Antibody variants against an SCP2 domain-containing protein

The target was an SCP2 domain-containing protein: MVMSKRDWAIRFAEASDGDRTIGAMARYFTCTYLWDMGTAKVIIRMIDGKVSEINIDPAPMDAYDFALRAGPATWREFAKPIPEPMYHGIWSASFRRDLKLEGNLLVLMQNLRNFTVQFELLRKVGVPV

The starting antibody Fv had these heavy (HC) and light (LC) chains, each numbered sequentially: VH: QVQLQESGPGLVKPSETLSLTCTVSGFTSSGDEDHWVRQAPGKGLEWLGVIIGERIRSYNTPFTSRLTISVDTSKNQFSLKLSSVTAADTAVYYCARGRDGVMSHWGQGTLVTVSS VL: EIVLTQSPDFQSVTPKEKVTITCRASQSVGTYLHWYQQKPDQSPKLLIKHASELMSGIPSRFSGSGSGTDFTLTINSLEAEDAATYYCQQTFGDTQTFGQGTKLEIK

All structures and effects on binding were computed, and none was measured.

The first step combined HC Arg55 to Val, HC Ile56 to Tyr and LC Asp94 to Tyr. The arginine had formed a salt bridge with target Asp17, the isoleucine had rested against target Ala9, Ile10, Ile54 and Ile56, and the aspartate had paired with target Lys5. The combination was computed to be unfavorable. The variant could not be placed reliably on the target, and no single mutation could be blamed.

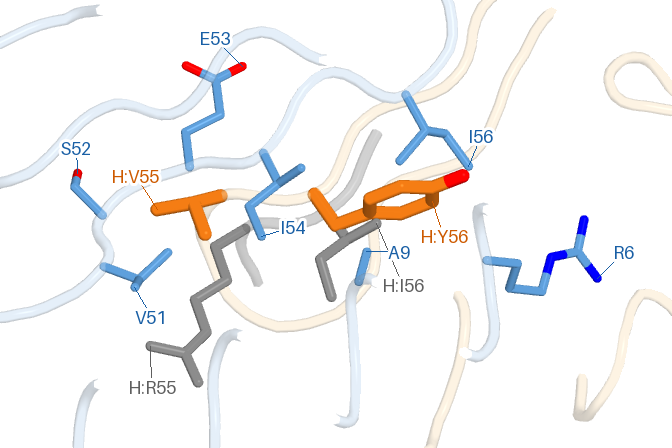
HC Arg55 to Val and HC Ile56 to Tyr are overlaid on the earlier pose near target Ala9, Val51 and Ile54, with old side chains gray, new ones orange and target residues blue. In every panel, a dashed line is a polar contact in that particular model; the text goes by what most predictions agree on, which may be fewer bonds.

The second step, again from the starting design, changed HC Ile56 to Glu amid target Ala9, Ile10, Ile54 and Ile56. This was predicted to destabilize the complex. No dependable structure emerged, but these nonpolar neighbors probably offered a carboxylate nothing to replace the water it would shed.

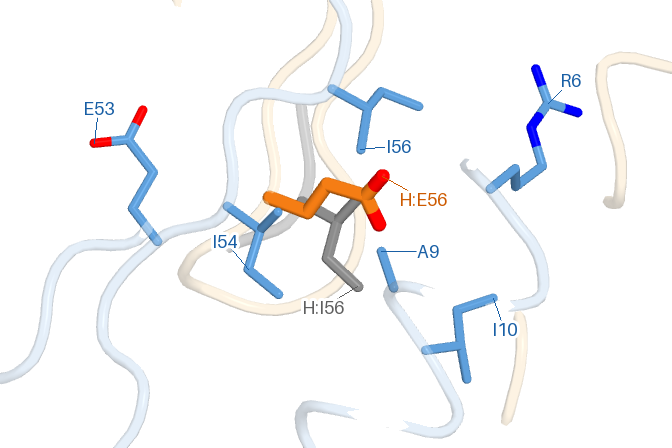
HC Ile56 to Glu is overlaid on the earlier pose beside target Ala9, Ile10, Ile54 and Ile56.

Next came HC Arg55 to Phe. Besides pairing with target Asp17, the arginine had touched target Val51 and Ser52 and hydrogen-bonded to the Val51 backbone. The result was a predicted loss. The binding geometry was uncertain, although a phenyl ring could supply neither the charge nor the hydrogen-bond donors of arginine.

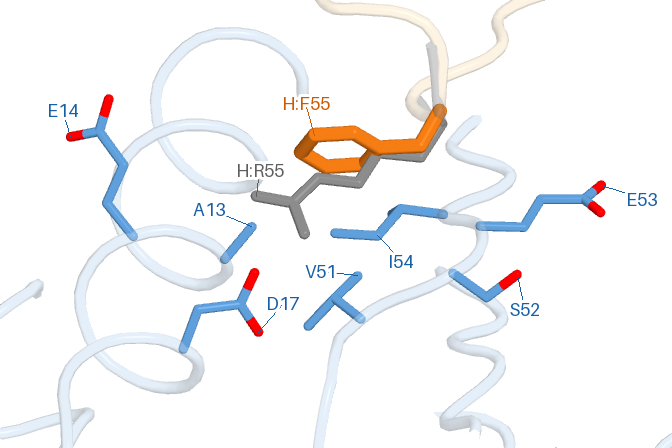
HC Arg55 to Phe is shown with target Asp17, Val51 and Ser52.

The fourth step joined HC Ile56 to Ala, HC Arg57 to Asn and HC Asp100 to Glu. The isoleucine had occupied the nonpolar patch, the arginine had paired with target Glu53, and the aspartate had lain near the like charge of target Asp7. Together the mutations were predicted to be damaging. No trustworthy pose resulted, so lost packing and lost charge pairing remained only possible causes.

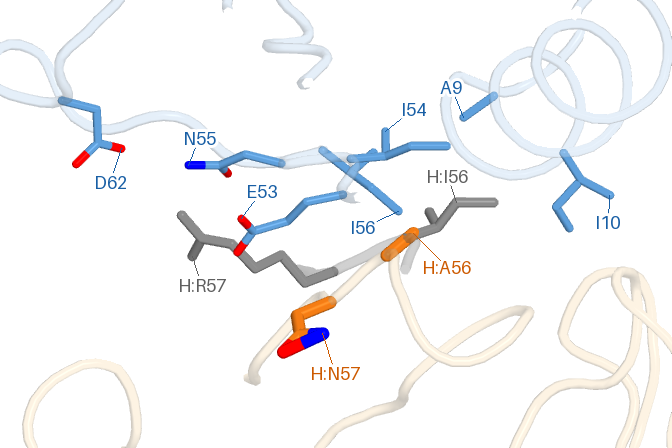
HC Arg57 to Asn and HC Ile56 to Ala appear near target Ile10, Glu53 and Asn55.

The fifth step introduced HC Ile52 to Val, HC Arg55 to Met and HC Arg57 to Tyr, all in CDR-H2. The isoleucine had contacted target Arg6 and Ile10, while the arginines had paired with target Asp17 and Glu53, respectively. This set was computed to be unfavorable. Its contacts could not be assigned, but removing both positive charges plausibly contributed.

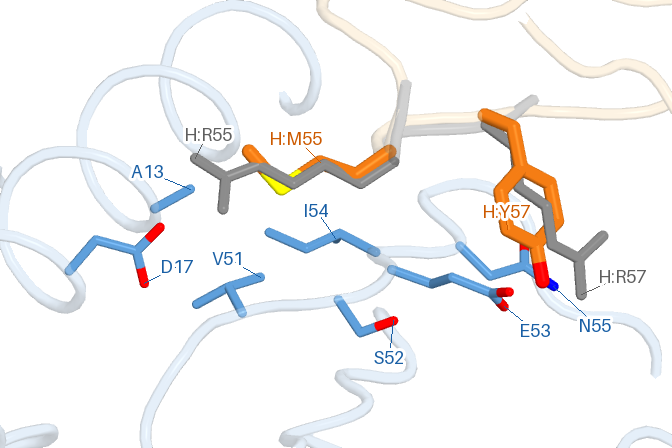
HC Arg55 to Met and HC Arg57 to Tyr are drawn with target Asp17, Glu53 and Asn55.

In the sixth step, HC Arg55 to Ile replaced the partner of target Asp17 and Val51. A predicted loss followed, and the starting design remained the running best. The variant's placement was unresolved; like phenylalanine, isoleucine presumably could not compensate for the missing polar bonds.

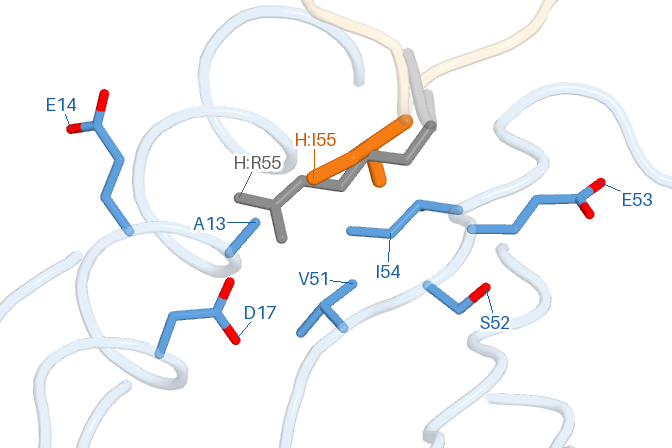
HC Arg55 to Ile appears beside target Ala13, Asp17 and Val51.

The seventh step changed HC Ile56 to Met, where isoleucine had touched the target's helical Ala9 and Ile10 as well as its Ile54 and Ile56. This gave a large predicted gain and became the running best. Methionine lay against target Arg6, Ile54 and Ile56 in a shifted pose. LC Tyr32 now reached target Met3 and Ser4, while HC Arg57 lost its salt bridge and backbone hydrogen bonds. A flexible but still nonpolar side chain may have allowed a seating that engaged more of the light chain.

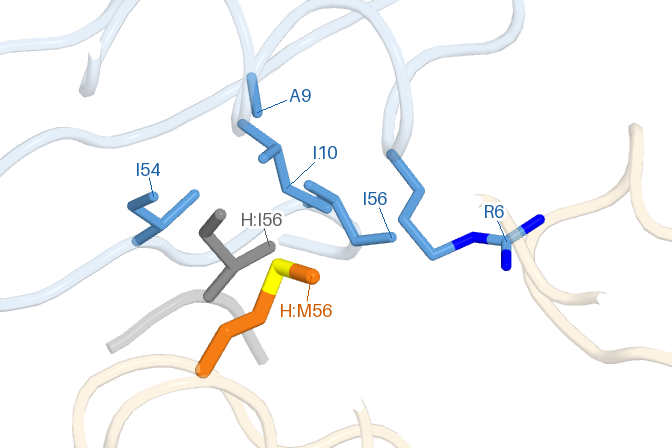
HC Ile56 to Met is shown among target Arg6, Ile10, Ile54 and Ile56.

On that background, the eighth step combined HC Gly31 to Lys, HC Met56 to Ile and HC Arg57 to Leu. The glycine had only grazed target Glu14, the methionine had contacted target Arg6, Ile54 and Ile56, and the arginine had been left without a consistent partner. The set was predicted to stabilize the complex greatly and was carried forward.

The pose moved again. HC Leu57 lay along target Glu53 and Asn55, with backbone hydrogen bonds to target Ile54 and Ile56. HC Ile56 returned to target Ala9 and Ile10, HC Ser58 and Tyr59 bonded to target Asp57, and HC Lys31 made no persistent contact. Better pairing of CDR-H2 with the target strand was a likely explanation, although no mutation could be credited individually.

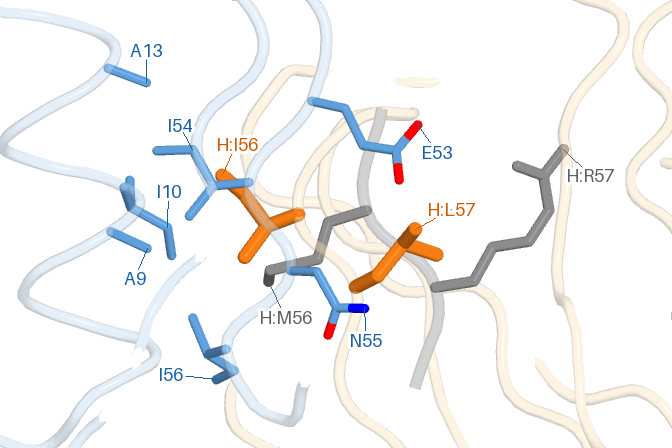
HC Met56 to Ile and HC Arg57 to Leu are drawn with target Ala9, Ile10, Glu53 and Asn55.

The ninth step, HC Arg55 to Ser, removed a side chain still bonded to target Asp17 and the backbone of target Val51. It was computed to be unfavorable against the new running best. Serine kept only the backbone hydrogen bond to target Ile54, suggesting that arginine's reach and charge mattered beyond main-chain pairing.

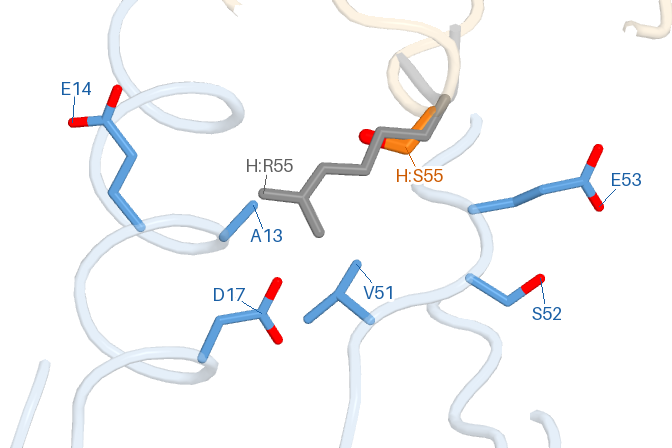
HC Arg55 to Ser appears near target Asp17 and Val51.

The tenth step changed HC Gly53 to His, at a CDR-H2 position with no regular target contact. It was predicted to be advantageous and was retained. Histidine settled against target Ile10, probably extending the packed surface where glycine had no side chain to offer.

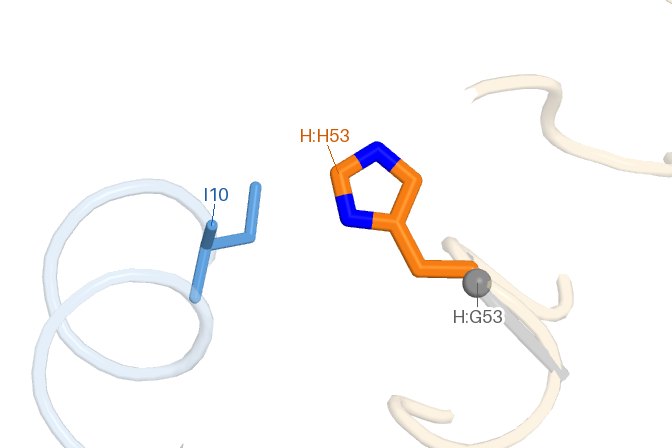
HC Gly53 to His is shown beside target Ile10.

In the eleventh step, HC Tyr59 to Asn replaced a residue that had leaned on target Asn55 and bonded through its backbone to target Asp57. The predicted loss was large. Asparagine touched target Ile56 in a displaced pose, HC His53 left target Ile10, and HC Ile56 took over backbone pairing with target Ile54 from HC Arg55. The aromatic ring may therefore have helped hold CDR-H2 in register with the target strand.

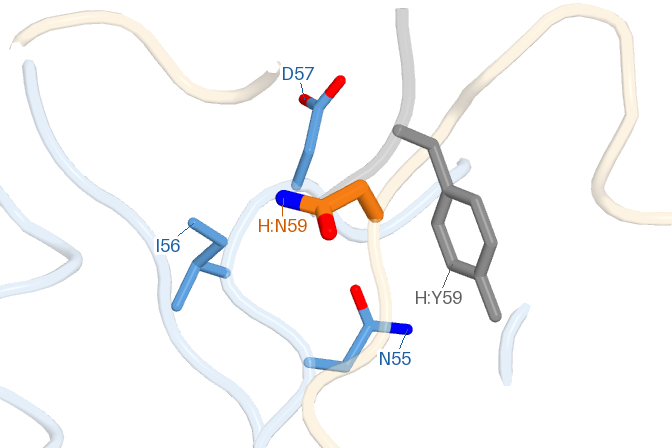
HC Tyr59 to Asn is drawn with target Asn55, Ile56 and Asp57.

The twelfth step was HC Ser58 to Arg. Serine had contacted target Ile56 and hydrogen-bonded to target Asp57. The mutation was predicted to destabilize the complex. Arginine formed a salt bridge with target Asp57 but also approached target Lys5, which lost its contact with LC Asp94. Repulsion and crowding may have outweighed the new pairing.

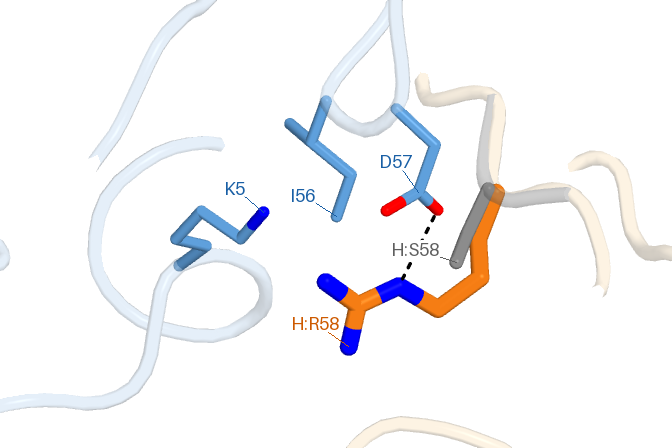
HC Ser58 to Arg appears among target Lys5, Ile56 and Asp57.

The thirteenth step changed HC Ile56 to Trp, where isoleucine had sat against target Ala9 and Ile10. It was computed to be strongly unfavorable. No reliable arrangement was obtained, but the rigid double ring was probably too bulky for a site that had accommodated isoleucine and methionine.

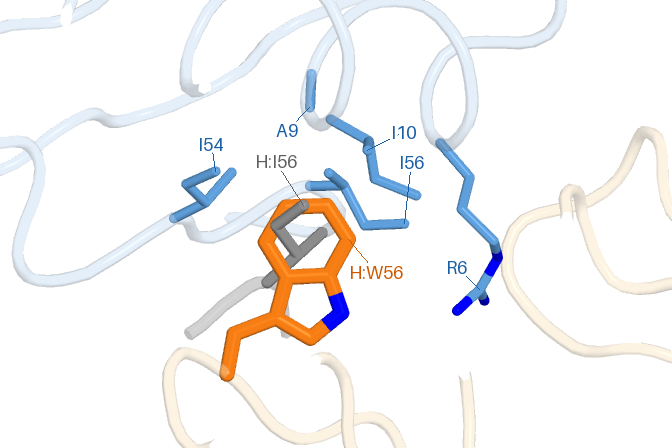
HC Ile56 to Trp is shown with target Ala9, Ile10 and Ile54.

The fourteenth step brought together HC Ile52 to Asp, HC Asp100 to Gln and LC Gln96 to Tyr. The isoleucine had packed against target Arg6 and Ile10, whereas the other two had merely brushed that arginine. The outcome was a predicted loss. HC Asp52 touched only target Arg6, HC Gln100 had no lasting contact, and LC Tyr96 gained packing and a hydrogen bond with target Arg6. Losing nonpolar contact with target Ile10 may have cost more than the tyrosine added, though the effects were not separated.

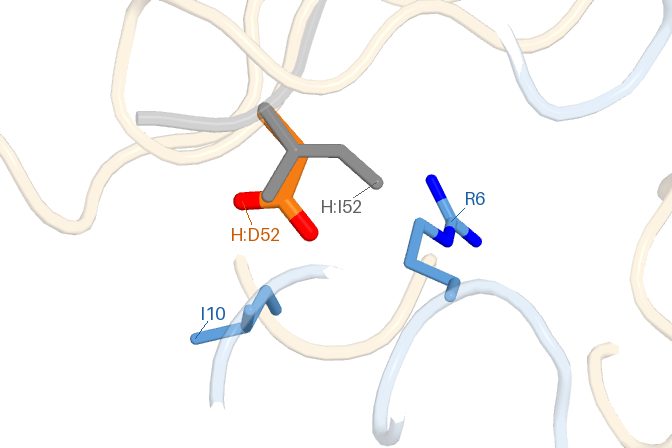
HC Ile52 to Asp appears beside target Arg6 and Ile10.

The fifteenth step, HC Glu33 to Asp, shortened the CDR-H1 residue paired with target Arg6. It was predicted to be tolerated, with essentially no change, and the running best kept glutamate. The salt bridge survived, and HC Asp100 formed another with the same arginine, suggesting that either acid could serve here.

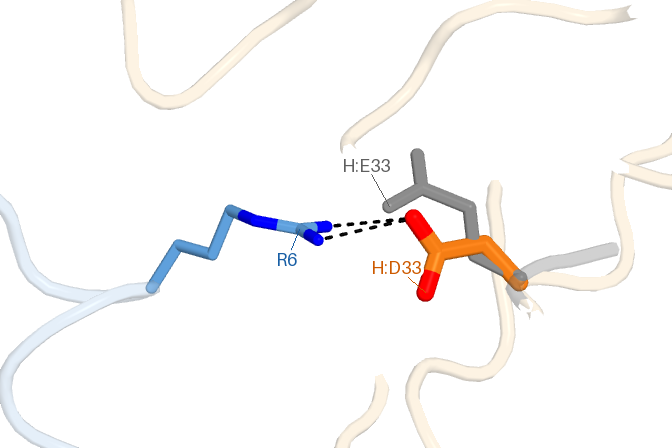
HC Glu33 to Asp is drawn with target Arg6.

The sixteenth step combined HC Arg55 to Tyr, HC Ile56 to Trp and LC Asp94 to Tyr. On the target, the arginine had engaged Ala13, Asp17, Val51 and Ile54, the isoleucine Ala9 and Ile10, and the aspartate Lys5. The set was predicted to be severely damaging. Its binding mode was undefined, and although the tryptophan alone had produced a large predicted loss, the contributions of the tyrosines were unknown.

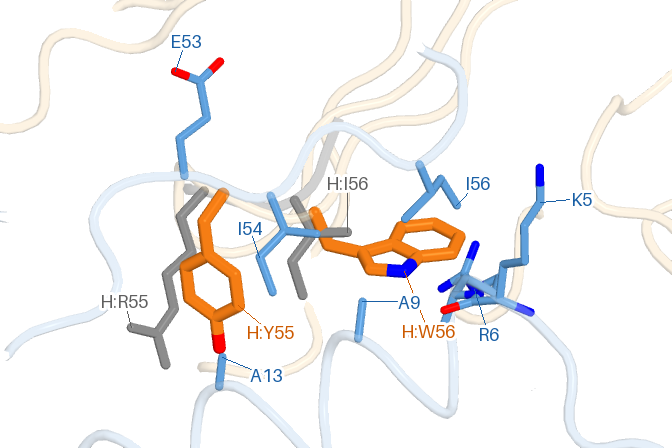
HC Arg55 to Tyr and HC Ile56 to Trp are overlaid on the earlier pose near target Ala9, Ala13 and Ile54.

The best design overall came from the tenth step and carried HC Gly31 to Lys, HC Gly53 to His and HC Arg57 to Leu, a large predicted gain over the start. Its interface was modelled with confidence and included a salt bridge between HC Lys31 and target Glu14.

Its sequence was: VH: QVQLQESGPGLVKPSETLSLTCTVSGFTSSKDEDHWVRQAPGKGLEWLGVIIHERILSYNTPFTSRLTISVDTSKNQFSLKLSSVTAADTAVYYCARGRDGVMSHWGQGTLVTVSS VL: EIVLTQSPDFQSVTPKEKVTITCRASQSVGTYLHWYQQKPDQSPKLLIKHASELMSGIPSRFSGSGSGTDFTLTINSLEAEDAATYYCQQTFGDTQTFGQGTKLEIK

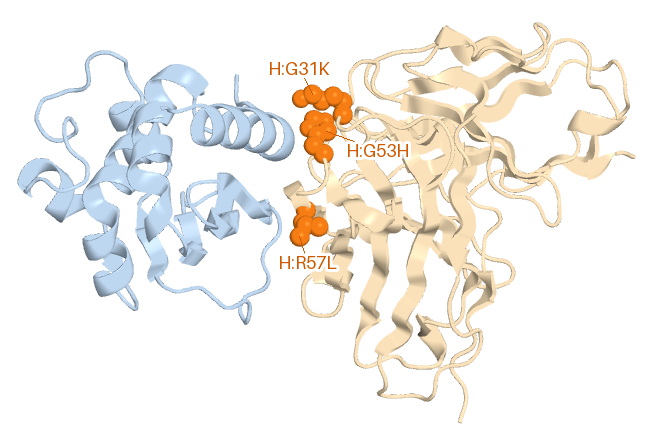
The whole final complex is shown with the target pale blue, the binder pale orange and the side chains that differ from the start as orange spheres.

Taken together, the predictions favored an interface carried by CDR-H2, pairing with the target strand around Ile54 while covering the neighboring helix. They preferred arginine at HC position 55, reaching target Asp17 and Val51, and a medium-sized nonpolar residue, isoleucine or methionine, at HC position 56. Target Ile10 was best covered with HC Ile52 and His53 present, while a small polar HC Ser58 and an aromatic HC Tyr59 suited the stretch from target Asn55 to Asp57. Either acid at HC position 33 paired with target Arg6. HC Leu57 and Lys31 were favored as part of a set, without separate evidence for each.

The predictions disfavored nonpolar or short replacements for HC Arg55, an acid or a bulky ring at HC position 56, arginine at HC position 58 beside target Lys5, and exchanging the ring of HC Tyr59 for a small amide.